# Fitting a minibinder to an AXH domain

A lone tryptophan sits at one edge of the binding site on this AXH domain-containing protein from Bilateria. The rest of the site combines aliphatic side chains, exposed strand backbone and polar loops. The binder is a helical miniprotein of 86 residues.

Target sequence: MPHYPPHFLNGSIIAVANGTLKKVEDLTTEDFIESANLSHDLKINVSEVVQMVPITERDTVQLSFTVGPQKIQVTVESTLEHPFFVFNRGWSSYNPTQTLIRYKLKCCQLNIGDLCISLT

Starting binder: MNVEGKNYKDLSKEEKERYIREMVQNFFGDMPELVELYMEIRREFPGDKYDIILQMLIVQALYSGMTEEEMKEMLREFRRRLRERR

The predicted pose of the binder on its target:
Amino acid sequence: MPHYPPHFLNGSIIAVANGTLKKVEDLTTEDFIESANLSHDLKINVSEVVQMVPITERDTVQLSFTVGPQKIQVTVESTLEHPFFVFNRGWSSYNPTQTLIRYKLKCCQLNIGDLCISLT
Amino acid sequence: MNVEGKNYKDLSKEEKERYIREMVQNFFGDMPELVELYMEIRREFPGDKYDIILQMLIVQALYSGMTEEEMKEMLREFRRRLRERR
Repeated sequence: MPHYPPHFLNGSIIAVANGTLKKVEDLTTEDFIESANLSHDLKINVSEVVQMVPITERDTVQLSFTVGPQKIQVTVESTLEHPFFVFNRGWSSYNPTQTLIRYKLKCCQLNIGDLCISLT
Repeated sequence: MNVEGKNYKDLSKEEKERYIREMVQNFFGDMPELVELYMEIRREFPGDKYDIILQMLIVQALYSGMTEEEMKEMLREFRRRLRERR
């Protein structure tokens, strides 16, 4: 019950901070930053990818990030296709082929050193 | 509704309402409580700024695979933060 049909997201149009109406797959780093600047209640969260260890028997990947100014390490287990938004690269995942199949989202390969961003 | 080639700020109030309802229904049609919560927040905090923020938060939540309950909590937290301002 935690997931939804992702094919409904691809091709969807949203309004971004400058008023432009664009497809979700075309979102840029500036769109996230400008949205955060619209409200004092929002900020950009940045997590740097520092390790990726595939877990073949589960078809998942163990991802480790450093988060915040104290660079606290956080490790999670994620599906291979899970998309992250990477600073200045856009949508990215461990396995872009699976992301395209599952989410119909064309994306880049996630790399060590990538800065994953989100709004919080 | 066809918004291609338009800027959101140039849509009428009625056009924005129709666009938002269509977008929310497309994203959350099988989760009526979430649709209602989104629209409640929009009524309480109207304006292009909040429409834009809410859309970005929703896209992020859906791609992250959040459950319905996680998305509700995200929206409730956002509403709490807004209510604490003047």

All structures and binding outcomes here come from computation, and none has been measured. Each candidate adds substitutions to the current lead, the best binder so far, and is compared with it.

## 1. I53N/R85F

I53N/R85F is predicted to destabilize the complex severely. In the starting binder, Ile53 rests against the target's Leu38 and Leu42, while Arg85 forms a salt bridge with the target's Asp41. The candidate cannot be placed reliably, so its contacts are unknown. A polar amide among leucines and the loss of a charge pair are both plausible costs.

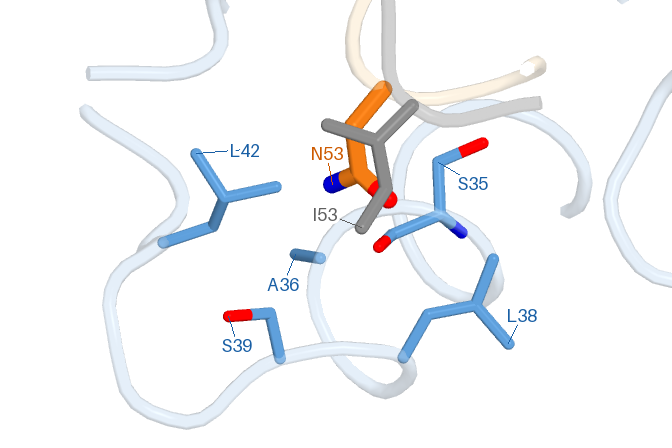
I53N, laid onto the earlier pose near target Leu38 and Leu42, with the old side chain gray, the new one orange and target residues blue. Here and below, any dashes link polar atoms that lie close in one sampled model; some don't hold up in repeat predictions, and the text doesn't count them.

## 2. N26E/R81M

With N26E/R81M, binding is predicted to weaken. Binder Glu26 preserves the hydrogen bond to target Ser12 and adds contact with target Leu9. Binder Met81 still touches target Asp41 but cannot donate arginine's hydrogen bonds to the backbone of target Asp41 and Thr120. That seems the likelier cost, though the pair cannot settle it.

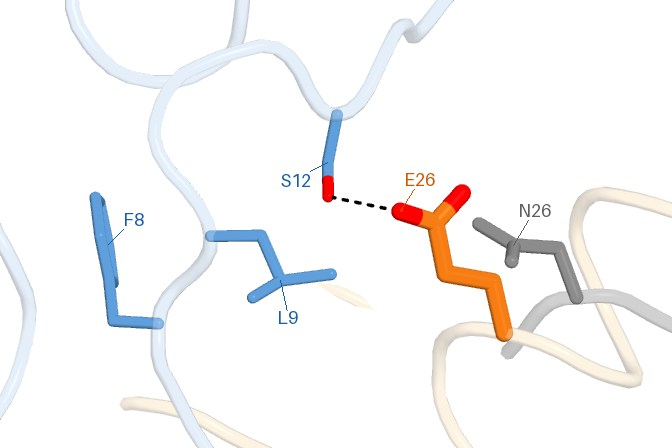
N26E beside target Phe8, Leu9 and Ser12.

## 3. R81L

R81L alone is predicted to impair binding. The binder's new leucine only grazes target Asp41, and both hydrogen bonds to the backbone are gone. Since methionine loses them too, this position appears to need a long polar side chain that can reach backbone carbonyls.

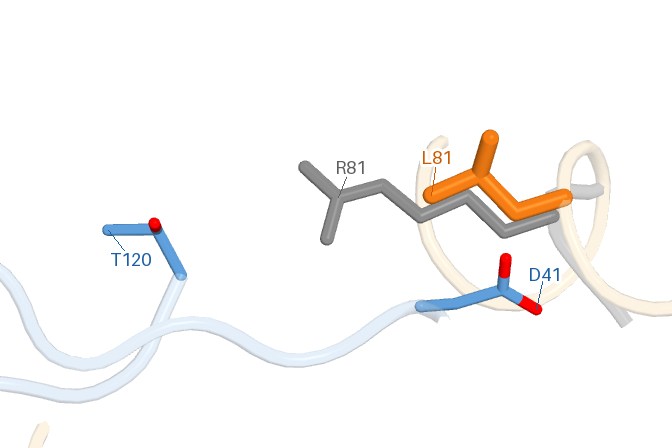
R81L beside target Asp41 and Thr120.

## 4. Y63F/T67P

Y63F/T67P is predicted to leave binding about the same, so neither substitution is kept. Binder Tyr63 lies among the target's Leu9, Val24, Pro83, Trp91, Tyr103 and Leu105. Phenylalanine loses Tyr103 and Leu105 but holds the others, and a backbone hydrogen bond to target His82 appears. The hydroxyl seems dispensable here. Binder position 67 makes no lasting contact before or after.

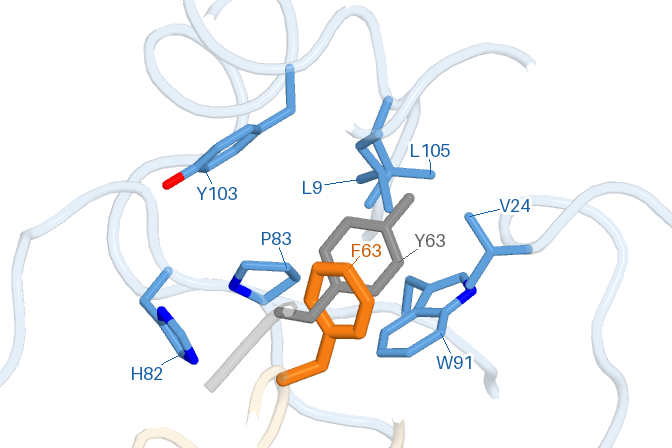
Y63F among target Leu9, Val24, His82, Pro83, Trp91, Tyr103 and Leu105.

## 5. I53M/Y63T/S64L

Predicted stability hardly changes with I53M/Y63T/S64L, and the lead stands. Binder Thr63 retains only target Trp91 from the tyrosine's surroundings, and binder Met53 keeps target Leu38 but loses Leu42. Meanwhile binder Leu64 meets target Ser118, and small contacts appear elsewhere. These gains may offset the lost ring, but the individual effects cannot be separated.

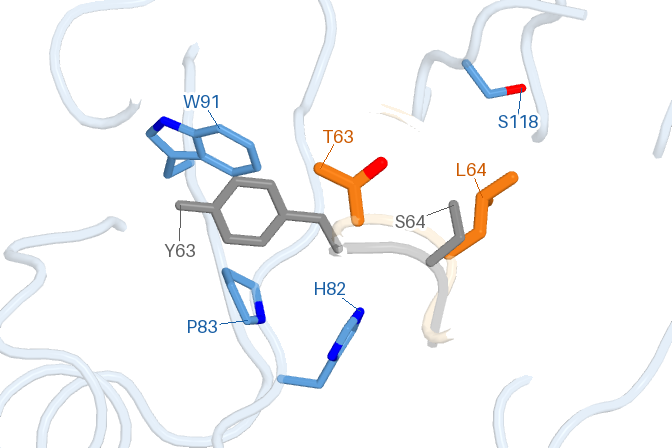
Y63T and S64L near target His82, Pro83, Trp91 and Ser118, with the old binder laid onto the new pose.

## 6. I52V/M56F

I52V/M56F is predicted to make little difference to binding and is set aside. In the binder's third helix, Val52 keeps isoleucine's contacts with target Ala15, Val16, Ala17 and Leu38. Binder Phe56 occupies methionine's place against target Leu27, Asp31, Phe32 and Leu119, and also reaches Ile14, Val16 and Ser35. The pocket appears to accept a ring, yet broader contact brings no net gain.

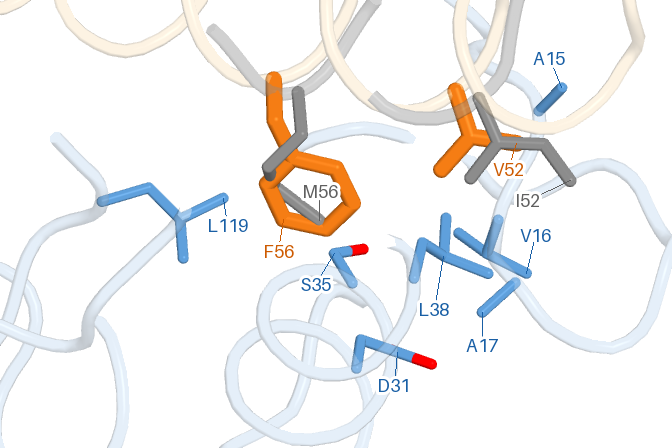
M56F and I52V against target Ala15, Val16, Ala17, Asp31, Ser35, Leu38 and Leu119.

## 7. F27R/K49E

The F27R/K49E pair is predicted to weaken binding. Binder Phe27, in the first helix, covers target Leu9 and Ser12. Arginine leaves them for target Phe8 and a hydrogen bond to the backbone of target Ile13. Binder Glu49 largely loses lysine's contact with target Leu38. Both changes uncover a leucine, which the new hydrogen bond may not repay.

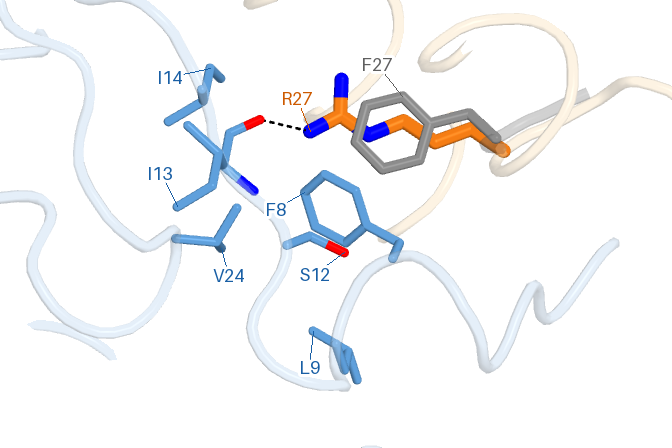
F27R near target Phe8, Leu9, Ser12 and Ile13.

## 8. Q55E/Q60L/L82S

Together, Q55E/Q60L/L82S are predicted to destabilize the complex greatly. In the lead, binder Gln55 and Gln60 hydrogen-bond to the backbone of target Ala15 and Leu119, respectively, while binder Leu82 is peripheral. No dependable bound structure emerges for the candidate. Glutamate lacks glutamine's donor group and leucine has no polar group, so backbone partners may go unsatisfied. Serine could also loosen the binder's own packing.

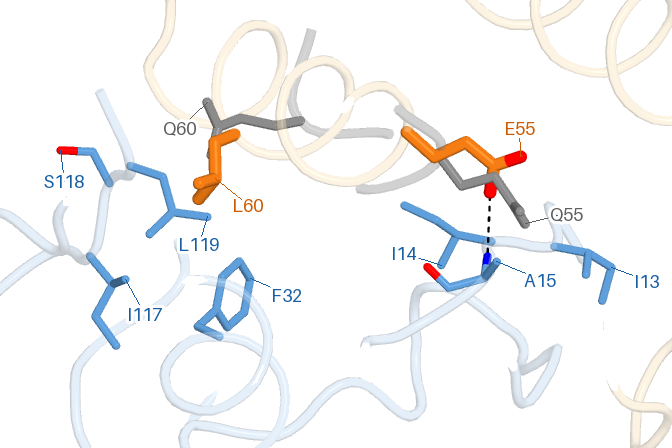
Q60L and Q55E near target Ile14, Ala15, Ser118 and Leu119.

## 9. K49S/M56K

K49S/M56K is predicted to impair binding. Binder Lys56 leaves methionine's pocket for target Leu42, and binder Ser49 no longer reaches target Leu38. The whole binder shifts, pulling its Ile52 away from target Ala15 and Val16. A mostly nonpolar pocket probably resists burying a charge, although the serine may contribute.

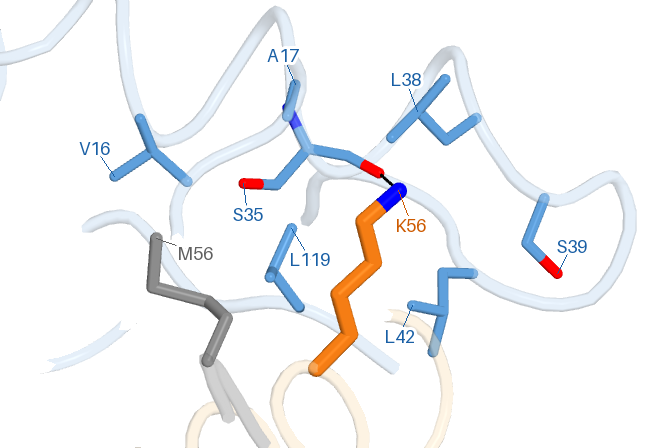
M56K near target Val16, Leu38, Leu42 and Leu119.

## 10. Y19F

Y19F is predicted to strengthen binding, and this candidate becomes the current lead. Binder Tyr19, in the first helix, hydrogen-bonds to the backbone of target Ile13 and touches target Leu21. Phenylalanine gives up that bond and lies against target Ile13, Ile14 and Leu21. Removing the hydroxyl apparently lets the ring settle onto these nonpolar strand residues, which can be worth more than a hydrogen bond.

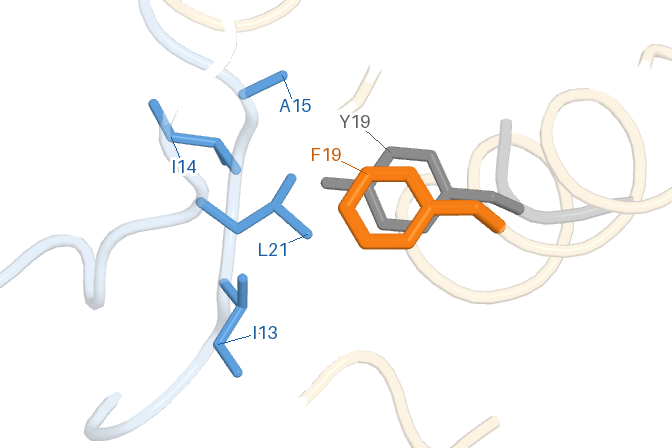
Y19F against target Ile13, Ile14, Ala15 and Leu21.

## 11. K6R/F27I

Adding K6R/F27I is predicted to improve binding, and both substitutions carry forward. Binder Arg6 merely brushes target Leu21, as lysine did. Binder Ile27 keeps nonpolar cover over target Leu9 and Ser12 but loses the contact that phenylalanine makes with target Ile14 in the preceding lead. The contacts do not explain the gain.

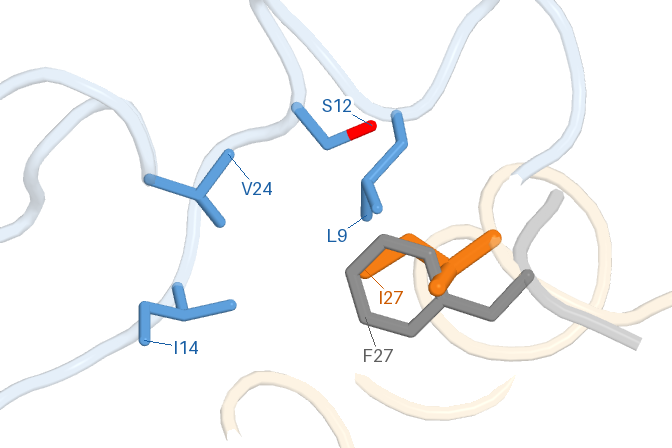
F27I near target Leu9, Ser12, Ile14 and Val24.

## 12. K9F/R21E

K9F/R21E is predicted to stabilize the complex and supplies the next lead. Lys9, in the binder's N-terminal loop, has no persistent target contact, whereas phenylalanine lies across target Asn18 and Gly19. Glycine leaves its backbone exposed, offering a flat surface for a ring. Binder position 21 stays off the interface, though its charge reversal could act indirectly.

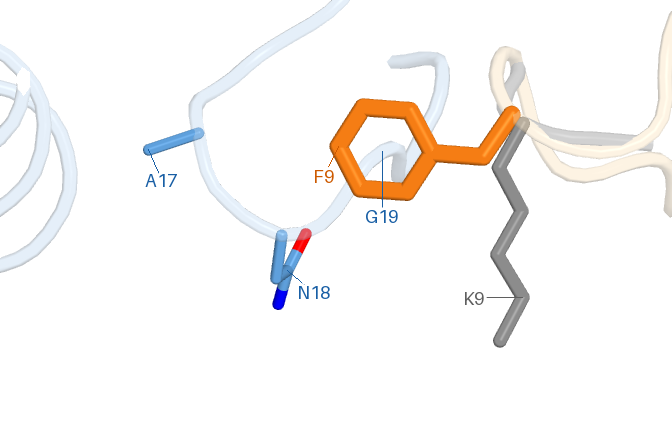
K9F beside target Ala17, Asn18 and Gly19.

## 13. V3I/Y8W

For V3I/Y8W, predicted binding is essentially unchanged, and the current lead remains. Binder Ile3 adds target Ile13 to valine's contact with Leu21. Binder Trp8 reproduces tyrosine's packing on target Ala15, Gly19 and Leu21, along with its backbone hydrogen bond to Gly19. Extra bulk seems tolerated but unrewarded.

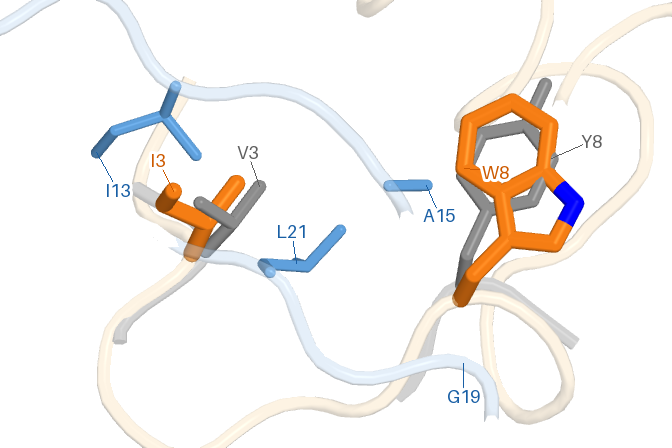
Y8W and V3I against target Ile13, Ala15, Gly19 and Leu21.

## 14. F9K/F19Y

F9K/F19Y, which restores two starting residues, is predicted to weaken binding sharply. Binder Lys9 loses target Asn18 and Gly19. Binder Tyr19 recovers its hydrogen bond but surrenders the packing on target Ile13 and Ile14. The reversal supports the value of the two phenylalanines together, without apportioning the loss.

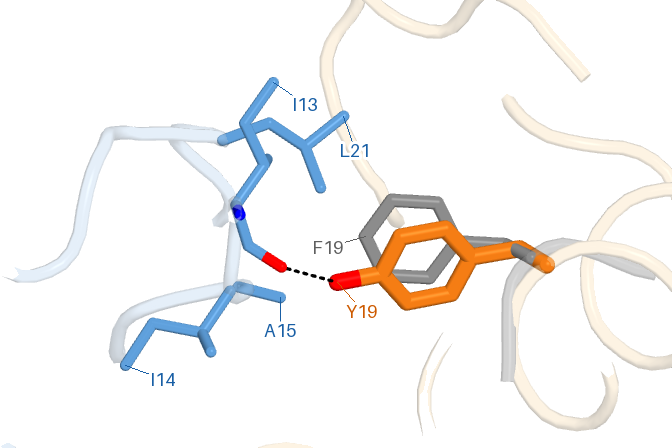
F19Y beside target Ile13, Ile14, Ala15 and Leu21.

## 15. R6I/F9Y

R6I/F9Y is predicted neither to improve nor to impair binding appreciably, so it is not adopted. Binder Ile6 makes fuller contact with target Leu21. Binder Tyr9 still covers target Asn18 and Gly19, and now touches target Ala17 and hydrogen-bonds to its backbone. Either ring seems to serve here, with no evident reward for the added bond.

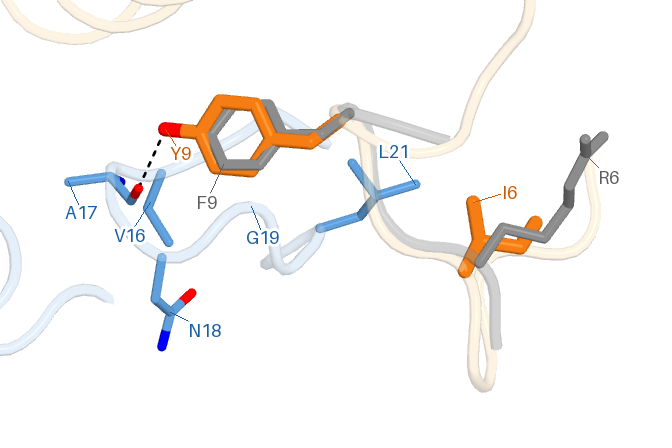
R6I and F9Y near target Ala17, Asn18, Gly19 and Leu21.

## 16. D30Q/G47D/I52P

The combination D30Q/G47D/I52P is predicted to strengthen binding and becomes the current lead. Binder Pro52 keeps target Ala15, Val16 and Ala17 but releases Leu38. Nearby, binder Ile53 trades target Leu42 for Ser39, and binder Leu57 picks up Leu42. Proline may suit this spot near the start of the third helix and allow a snugger fit. Binder Gln30 and Asp47 have little or no target contact, but indirect contributions cannot be excluded.

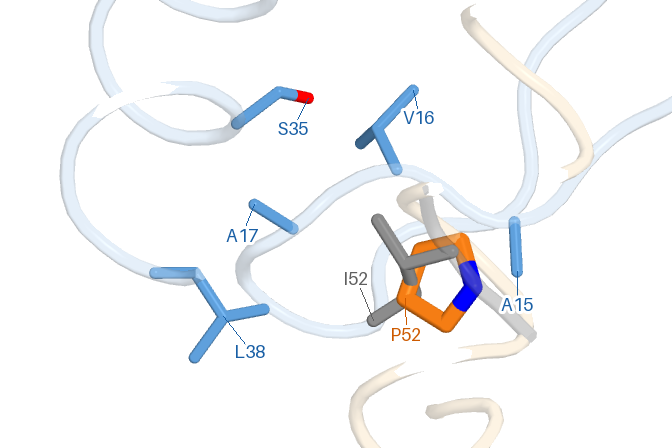
I52P near target Ala15, Val16, Ala17, Ser35 and Leu38.

## 17. L57I/L82F

With L57I/L82F, the complex is predicted to be strongly destabilized. Binder Ile57 still touches target Leu42, and binder Phe82 gains contact with target Asp41, while binder Lys49 and Tyr63 lose target Leu38 and Tyr103, respectively. These modest changes hardly account for the drop. A β-branched residue or a bulky ring might strain the packing between the binder's helices.

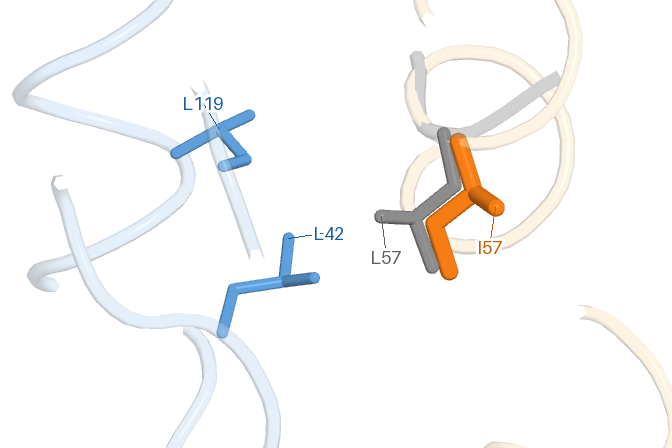
L57I near target Leu42 and Leu119.

## 18. I27Q/M56F

I27Q/M56F is predicted to impair binding severely. Binder Gln27 keeps target Leu9 but loses Ser12. Binder Phe56 has the same partners as methionine, yet binder Lys49 and Ile53 both lose target Leu38. The earlier tolerance of M56F casts suspicion on the polar glutamine. However, that candidate had valine at binder position 52, and the ring may fit less well alongside proline.

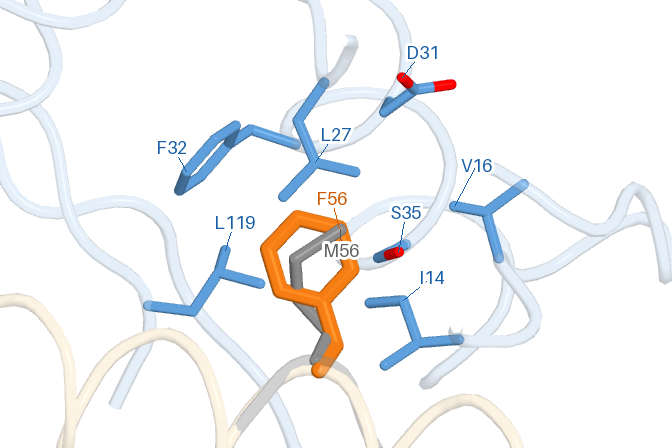
M56F among target Leu27, Asp31, Phe32 and Leu119.

## What the target favors

The best design is candidate 16, which carries K6R/K9F/Y19F/R21E/F27I/D30Q/G47D/I52P. It is predicted to bind far more strongly than the starting binder, with a confidently modelled interface.

Final binder: MNVEGRNYFDLSKEEKERFIEEMVQNIFGQMPELVELYMEIRREFPDDKYDPILQMLIVQALYSGMTEEEMKEMLREFRRRLRERR

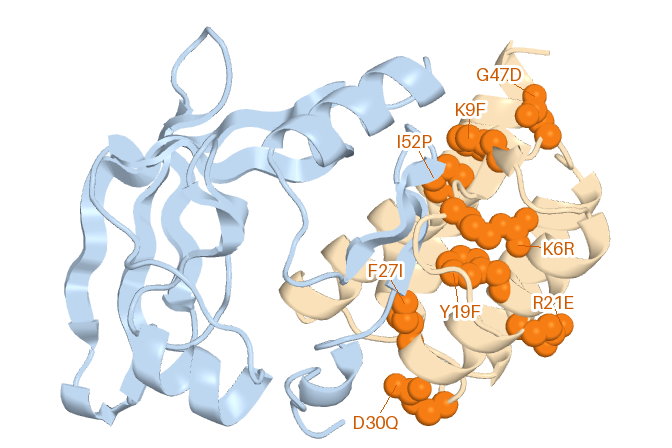
The final complex, with the target pale blue, the binder pale orange and side chains that differ from the start as orange spheres.

The predictions favor nonpolar cover along the target's strands and the adjoining turn. The clearest case is phenylalanine at binder position 19, against target Ile13, Ile14 and Leu21. Aromatic rings also suit binder positions 8 and 9, around target Gly19, and isoleucine suits position 27, over target Leu9.

The binder's third helix carries the center of the interface. Here the predictions favor a compact residue such as Pro52, aliphatic side chains at 53 and 57 for target Leu38 and Leu42, and methionine at 56 for the pocket around target Leu27, Phe32 and Leu119. Binder Tyr63 makes broad contact beside target Trp91 but appears more replaceable.

Among the binder's polar residues, Arg81 has the firmest support, through its bonds to the target backbone. Binder Gln55, Gln60 and Arg85 also look worth keeping, although they change only in combinations.

The predictions disfavor nonpolar replacements at binder position 81 and a return to tyrosine at 19. Less certainly, they warn against polar or charged residues at 27, 53 and 56, and against changing Leu57 and Leu82 together. Extra contacts alone do not reliably improve predicted binding.